Mutational analysis of a nanobody designed against a PylC N-terminal domain-containing protein

The target is a PylC N-terminal domain-containing protein from Sphingobacteriaceae.

Target sequence: MPYTLITAATGARAHQLKQAFGDDVLLGDYRELPAFMISSGKMVQLPNPASVSYAHQMLTFCLDNDVAAVFPLEDTEAALLSEAIQLFNEFNITLHLPDDL

Starting nanobody, numbered sequentially along the chain: DVQLVESGGGLVQAGGSLRLSCAASGFTVSSNYMYWGRQAPGKGREWVSGINAGGSHRAYASSVKGRFTISRDNAKNTLYLQMNNLKPEDTALYYCAKLNWRRTSISIYWGQGTQVTVSS

Computed backbone of the complex, before any changes:
């Protein structure tokens, strides 16, 4: 069952957005997550936008975790992934960018 | 301006089927995450089904999986919910919703809804 990935999971906006979805949501963050959140499966560790290979790392993460849609809530994530929209679309992964990006 | 108008609700006996429609204006349905929600009397809103902008991913609440199908008609700018094998617990006001999100804020546009009542 494909997932929707919502980033910036340490922030309130990710949890507000999650309310628009069912159980097929992955909450993740590139920032350090408490170990119990990861070990319990409540959140996932994401690639860091500072990486020179960030878009590729995110694509690989999506393929490995059956992710079909991404809401990149951090400005840096959204900007960098916006440059790779065609690549993600070729793998049937929809990047949901903010209206005002 | 964004407008969502739901239709197709009604009274149906258990085991029956209904098809809900959501006519959208002021935006393009296929460019947005769209979803159906429902609210039974005295209960909170429940997410039912969603479809991503690309159409490659469709998701369902566990309570309706296998019975409900979300779809859209891009030419008519319309979202649909096909509901089969209806049960009394499916009785609710059904509404479609558009997620409107910006870098600093999140809001939801939804219509007035269409009532579905399933008799036992």
């Amino acid at each position: 069952m494909p997932y929707t990935l919502i980033t910036a999971a340490t922030g309130a906006r990710a949890h507000q957005l999650k309310q628009a979805f069912g159980d097929d949501v992955l909450l993740g963050d590139y920032r350090e997550l408490p170990a119990f959140m990861i070990s319990s499966g409540k959140m996932v560790q994401l690639p860091n936008p500072a990486s020179v290979s960030y878009a590729h790392q995110m694509l690989t993460f999506c393929l490995d975790n059956d992710v079909a849609a991404v809401f990149p809530l951090e400005d840096t994530e959204a900007a960098l992934l916006s440059e790779a929209i065609q690549l993600f679309n070729e793998f049937n992964i929809t990047l949901h960018l903010p209206d005002d990006l | 301006d964004v407008q969502l108008v739901e239709s197709g609700g009604g009274l149906v006996q258990a085991g029956g089927s209904l098809r809900l429609s959501c006519a959208a204006s002021g935006f393009t349905v296929s460019s947005n995450y769209m979803y159906w929600g429902r609210q039974a009397p005295g209960k909170g809103r429940e997410w039912v089904s969603g479809i991503n902008a690309g159409g490659s991913h469709r998701a369902y609440a566990s309570s309706v999986k296998g019975r409900f199908t979300i779809s859209r008609d891009n030419a008519k700018n319309t979202l649909y919910l096909q509901m089969n094998n209806l049960k009394p617990e499916d009785t609710a006001l059904y509404y479609c919703a558009k997620l409107n999100w910006r870098r600093t804020s999140i809001s939801i546009y939804w219509g007035q809804g269409t009532q579905v009542t399933v008799s036992s």

All structures and effects described here are computed predictions, and none has been tested experimentally.

In the first trial, it seems from the prediction that p.Gly55Ser, when placed in the starting design, is favorable to binding. Binder Gly55, in CDR2, has no stable contact with the target, whereas serine hydrogen-bonds to target Thr94. Binder Asn52 loses its own bond to that threonine, so the gain may reflect a better-placed partner for Thr94. This variant becomes the baseline, the best design so far.

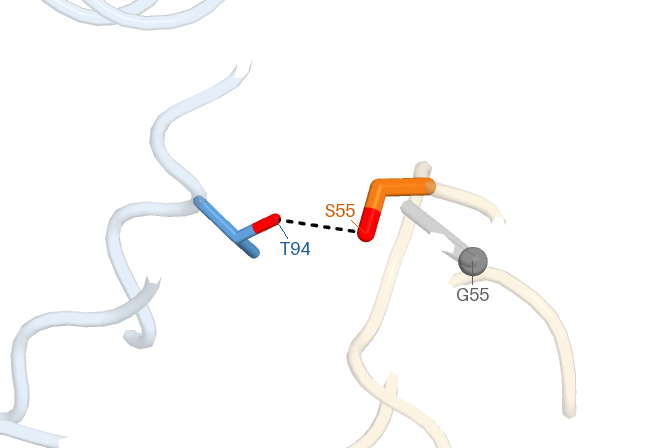
Binder mutation p.Gly55Ser beside target Thr94, with the old side chain in gray, the new one in orange and the target in blue. Only one of the repeated predictions is pictured each time, with dashes for its possible hydrogen bonds; the text follows the consensus of the predictions, so the two can differ.

The modelled grip of the p.Arg102Gly variant on the target neither tightens nor loosens. In CDR3, binder Arg102 lies against target Asp100 and forms a salt bridge with it. Glycine gives up these contacts but retains the backbone hydrogen bond to target Arg13, suggesting that the arginine side chain adds little overall. The baseline is unchanged.

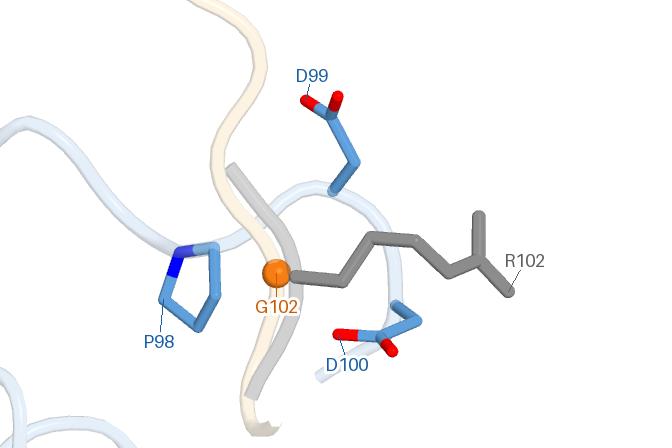
Binder mutation p.Arg102Gly with target Pro98, Asp99 and Asp100.

With p.Ala53Phe + p.Asn100Ser + p.Ile106Val on the binder, predicted binding is up relative to the baseline. In CDR2, Phe53 keeps alanine's backbone hydrogen bond to target Thr94 and adds a ring that rests against Thr94 and His96. In CDR3, Ser100 hydrogen-bonds to target Asp99, which asparagine only grazed, and Val106 adds target Gln16 to isoleucine's contacts with Arg13 and Leu17. Elsewhere, binder Asn52 gains a hydrogen bond to target His96, and binder Leu99 meets target Phe21. Both packing and polar bonding may contribute, and no single mutation can be credited. All three enter the baseline.

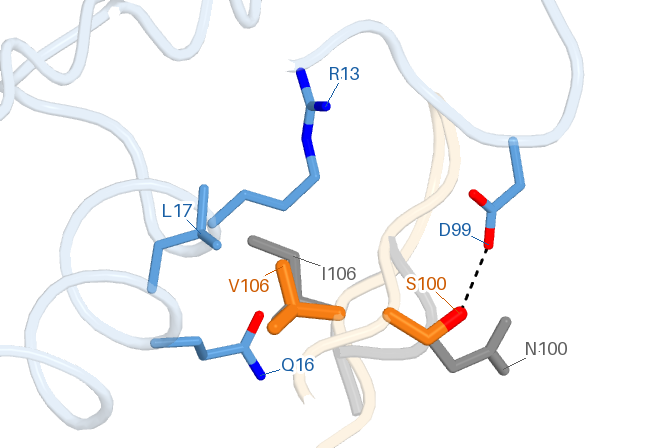
Binder mutations p.Asn100Ser + p.Ile106Val with target Arg13, Gln16, Leu17 and Asp99.

Placed in this baseline, p.Arg58Lys seems inconsequential for predicted binding. Binder Arg58, in CDR2, makes no lasting contact, and lysine only brushes target Met1. This fits a charge-preserving exchange at the edge of the interface, and the mutation is not kept.

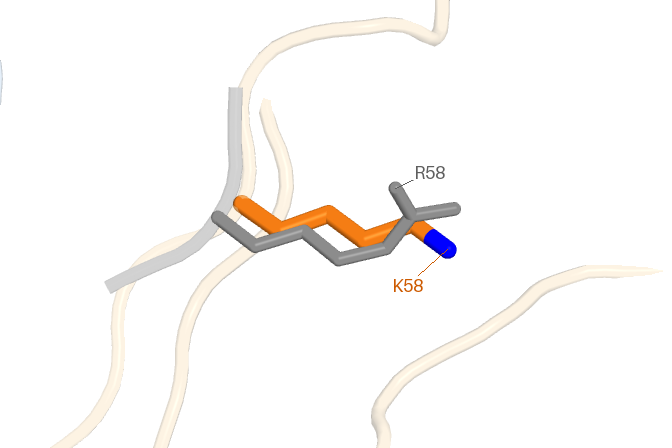
Binder mutation p.Arg58Lys, with no target residue near enough to be drawn.

The grip of the p.Thr104Asp variant is expected to be about that of the baseline. Binder Thr104, in CDR3, has only a glancing contact with target Arg13. Aspartate brings a negative charge near target Asp100, but the pairing of like charges has no evident cost, perhaps because solvent screens it. Thr104 stays.

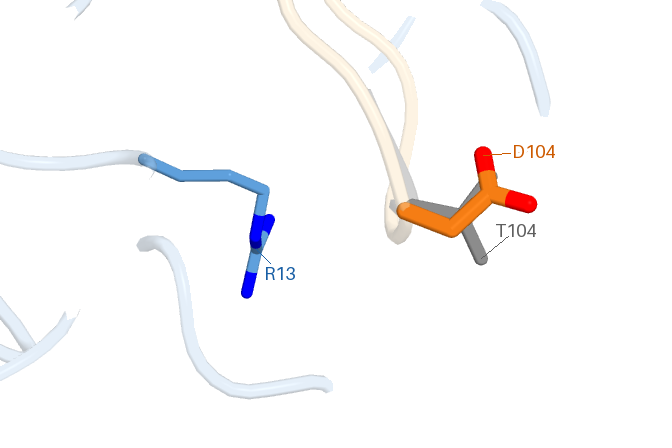
Binder mutation p.Thr104Asp with target Arg13.

With p.Trp101Asp on the binder, computed binding is far down from the baseline. The tryptophan, in CDR3, nestles among target Phe71, Pro72, Leu73, His96, Leu97 and Pro98. Aspartate keeps the main-chain pairing with target Asp99, touches Leu17 and forms a salt bridge with Arg13, but the ring's contacts are gone. Binder Phe53 also loses its backbone bond to target Thr94. A salt bridge apparently cannot replace a large ring covering this mostly hydrophobic patch, and Trp101 is retained.

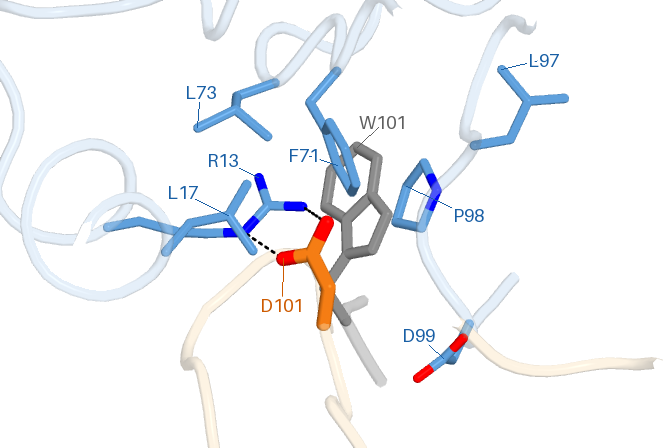
Binder mutation p.Trp101Asp with target Arg13, Leu17, Phe71, Leu73, Leu97, Pro98 and Asp99.

It seems that p.Phe53Leu makes little difference to the baseline's predicted binding. Like phenylalanine, leucine sits against target Thr94 and His96 and bonds to Thr94 through its backbone. Aromaticity therefore appears dispensable when another sizeable nonpolar side chain covers the same surface. The baseline keeps Phe53.

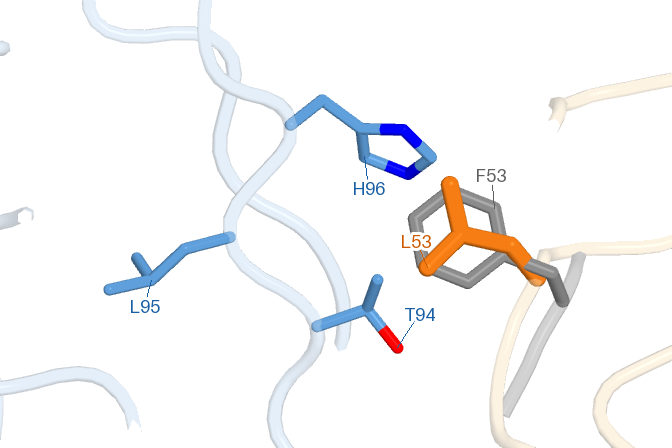
Binder mutation p.Phe53Leu with target Thr94, Leu95 and His96.

The predicted grip of the p.Asn52Glu variant on the target tightens. Binder Asn52, in CDR2, hydrogen-bonds to target His96. Glutamate preserves that bond and also lies against target Thr94 and His96. Its greater reach may improve the fit, and its carboxylate may be a better acceptor for the histidine. Glu52 joins the baseline.

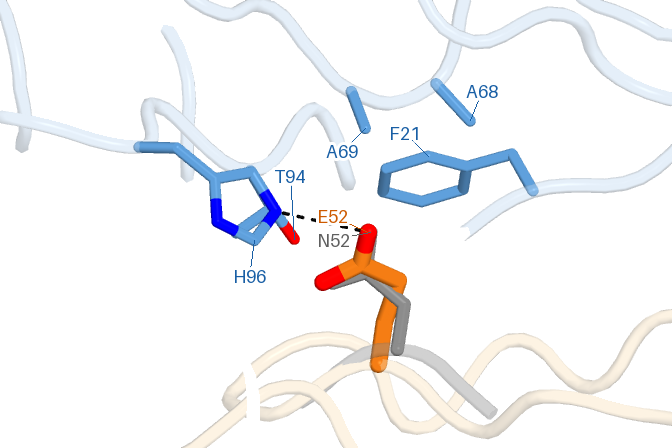
Binder mutation p.Asn52Glu with target Phe21, Ala68, Ala69, Thr94 and His96.

With p.Tyr33Glu + p.Trp101Met + p.Arg103Pro on the binder, predicted binding falls far below the baseline. Binder Tyr33, in CDR1, had hydrogen-bonded to the backbone of target Ala20 and contacted Ala20, Phe21 and His96, while binder Trp101 covered the hydrophobic patch. Binder Arg103, in CDR3, had formed salt bridges with target Asp75 and Asp100 and backbone hydrogen bonds to Arg13 and Asp100. The variant cannot be placed reliably on the target, so its contacts are unknown. The lost rings, the lost positive charge and proline's constraint on the backbone could each contribute. None of the mutations is kept.

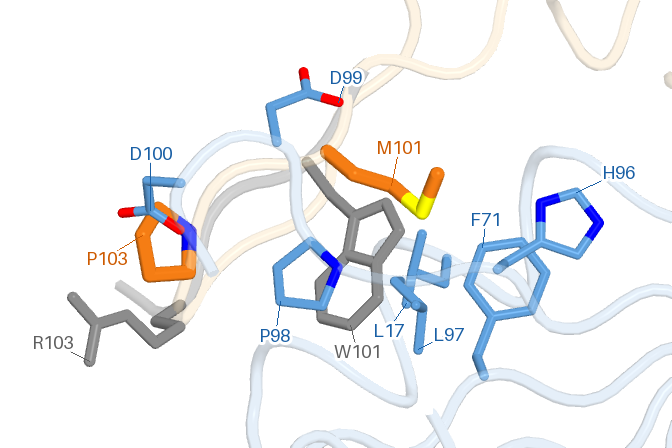
Binder mutations p.Trp101Met + p.Arg103Pro, superimposed on the baseline pose, with target Leu17, Phe71 and His96 through Asp100.

Placed in the baseline, p.Tyr33Leu + p.Ser55Met appears highly unfavorable to modelled binding. Leu33 still touches target Phe21 but loses tyrosine's hydrogen bond and its contacts with Ala20 and His96. Met55 leans on target Asn92 and Thr94 without serine's hydrogen bond. Binder Glu52 gains a bond to target Thr4, but binder Phe53 disengages from target Thr94, and binder His57 loses its bond to the backbone of target Asn92. Removing the hydroxyl groups plausibly unsettles this polar network, although the two effects cannot be separated. The baseline stands.

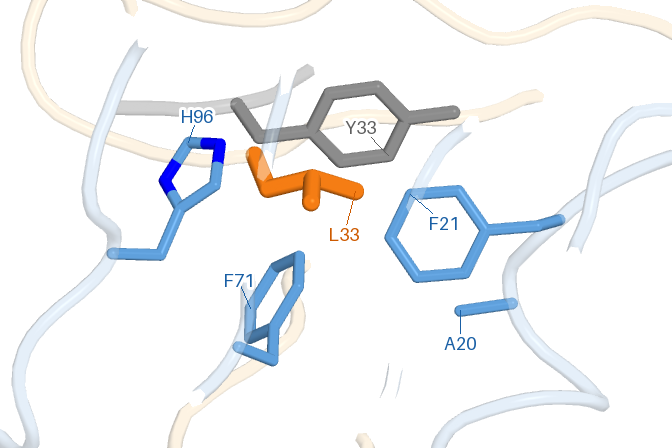
Binder mutation p.Tyr33Leu with target Ala20, Phe21, Phe71 and His96.

The computed grip of the p.Arg58Lys + p.Thr104Ser variant is essentially unchanged. Lys58 again skims target Met1, and Ser104, like threonine, scarcely reaches target Arg13. Binder Arg102 loses its backbone bond to target Arg13, and binder Arg103 its salt bridge with target Asp75. The contacts do not explain why these losses are tolerated. Neither mutation is carried forward.

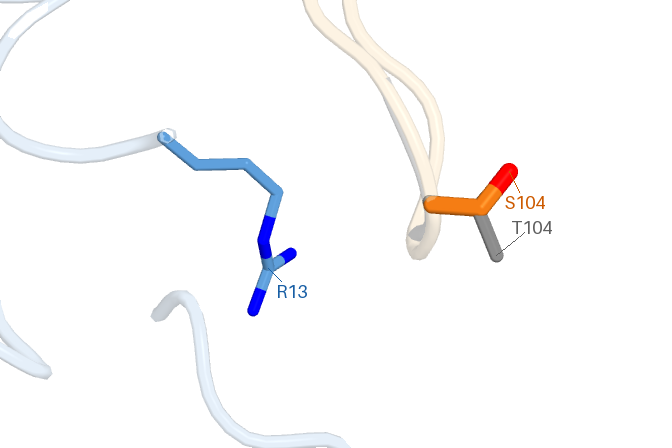
Binder mutation p.Thr104Ser with target Arg13.

With p.Arg102Gly + p.Ser105Tyr on the binder, predicted binding rises above the baseline. Binder Ser105, in CDR3, has only marginal contact with target Arg13, whereas tyrosine lies against target Asp99 and hydrogen-bonds to it. Gly102 keeps the backbone bond to target Arg13 and gives up contact with Asp100, and binder His57 loses its bond to the backbone of target Asn92. Because p.Arg102Gly alone was neutral, albeit in an earlier baseline, the tyrosine is the likelier source of the gain. Both mutations enter the baseline.

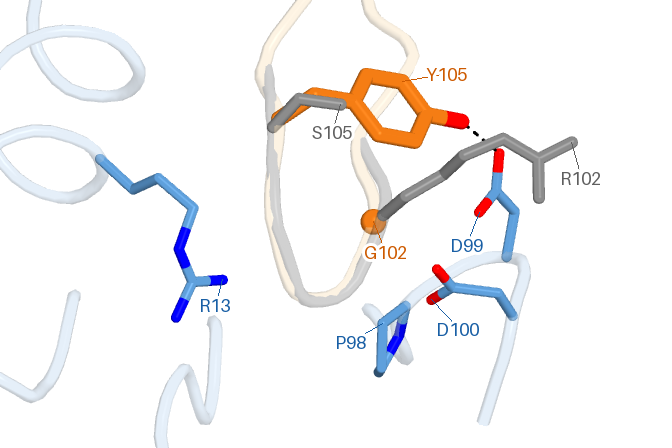
Binder mutations p.Arg102Gly + p.Ser105Tyr with target Arg13, Pro98, Asp99 and Asp100.

It seems that p.Glu52Leu, when placed in this baseline, is strongly unfavorable to predicted binding. Leucine contacts target Ala69 in place of His96 and cannot supply glutamate's hydrogen bond. Nearby, binder Ser55 loses its contact with target Asn92 and its bond to Thr94. Since asparagine and glutamate both bond to target His96, a polar partner for the histidine may help hold CDR2 in position. Glu52 stays.

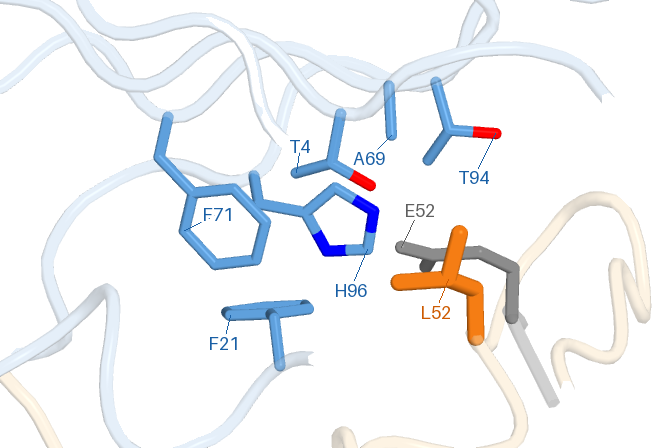
Binder mutation p.Glu52Leu with target Thr4, Phe21, Ala69, Phe71, Thr94 and His96.

The modelled grip of the p.Thr104Ile + p.Tyr105Lys + p.Val106Tyr variant loosens greatly. Ile104 only grazes target Arg13 and Asp100, and Lys105 loses tyrosine's hold on target Asp99 without finding another partner. Tyr106 keeps valine's contacts with target Gln16 and Leu17 and bonds to the Gln16 backbone, but no longer meets Arg13. Binder Trp101 parts from target Leu17, while binder Lys65, in the framework, gains contact with target Met1. The lost ring at position 105 and the added bulk at 106 are both plausible causes, but neither is isolated. The variant is set aside.

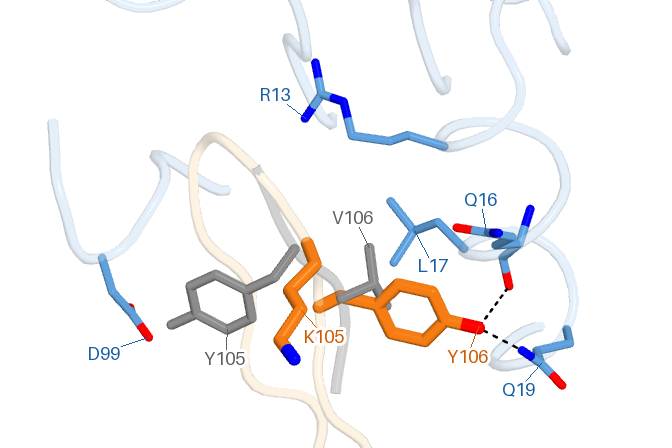
Binder mutations p.Tyr105Lys + p.Val106Tyr with target Arg13, Gln16, Leu17, Gln19 and Asp99.

With p.Trp101Glu on the binder, expected binding is sharply down from the baseline. Tryptophan spans the patch that includes target Leu17, Phe71, Leu73 and Leu97, and its main chain pairs with target Asp99. No trustworthy arrangement of the complex emerges for glutamate, so its contacts cannot be described. As with aspartate, a smaller, charged side chain probably suits this nonpolar surface poorly. Trp101 remains.

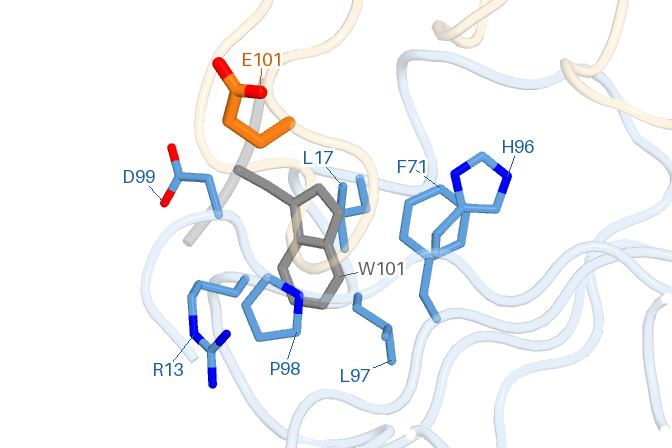
Binder mutation p.Trp101Glu, superimposed on the baseline pose, with target Arg13, Leu17, Phe71 and His96 through Asp99.

Placed in the baseline, p.Val106Gln seems unfavorable to computed binding. Valine fits against target Arg13, Gln16 and Leu17. Glutamine loses the Gln16 contact but hydrogen-bonds to Arg13, including its backbone. Binder Arg103 gains a salt bridge with target Asp100, and binder Tyr105 a backbone bond to target Arg13, yet binder Trp101 loses contact with target Leu17. The added polar bonds apparently do not make up for the disturbed packing, and Val106 is retained.

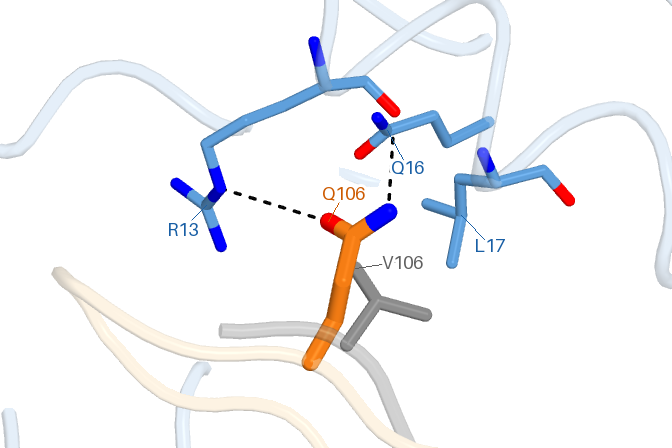
Binder mutation p.Val106Gln with target Arg13, Gln16 and Leu17.

The best design overall carries p.Asn52Glu + p.Ala53Phe + p.Gly55Ser + p.Asn100Ser + p.Arg102Gly + p.Ser105Tyr + p.Ile106Val. It is predicted to bind far better than the starting nanobody, and its interface is modelled with confidence.

Final sequence: DVQLVESGGGLVQAGGSLRLSCAASGFTVSSNYMYWGRQAPGKGREWVSGIEFGSSHRAYASSVKGRFTISRDNAKNTLYLQMNNLKPEDTALYYCAKLSWGRTYVSIYWGQGTQVTVSS

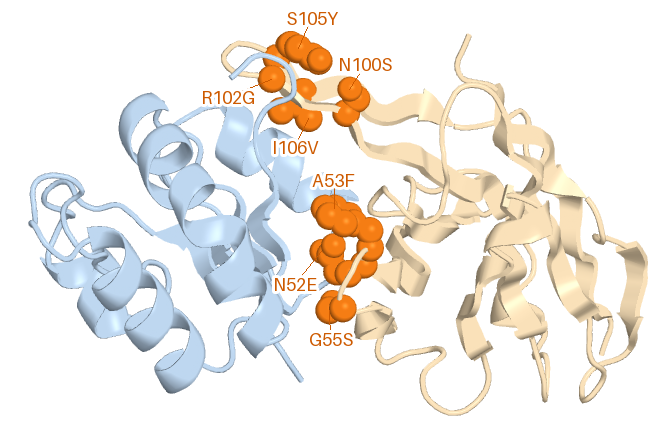
The final complex, with the target in pale blue, the binder in pale orange and the side chains that differ from the start as orange spheres.

For this target, the predictions favor a CDR3 built around a large aromatic side chain, binder Trp101, on the hydrophobic patch around target Leu17, Phe71, Leu73 and Leu97. They also favor a compact nonpolar residue at binder position 106, against the target helix, and a tyrosine at 105, beside target Asp99. In CDR2, they favor glutamate at 52 as a hydrogen-bonding partner for target His96, phenylalanine or leucine at 53, and serine at 55 to engage target Thr94. Binder Tyr33, at target Ala20 and Phe21, and binder Arg103, at target Asp75 and Asp100, appear worth keeping, although neither was mutated alone. Binder Tyr35, Trp47, His57 and Leu99 complete the interface but were never varied, while positions 58, 102 and 104 tolerate some change.

The predictions disfavor an acidic residue at binder position 101, leucine at 52 and glutamine at 106, as well as combinations that remove Tyr33 or Tyr105. They favor new polar bonds where the hydrophobic packing around binder Trp101 is preserved, and argue against gaining such bonds at its expense.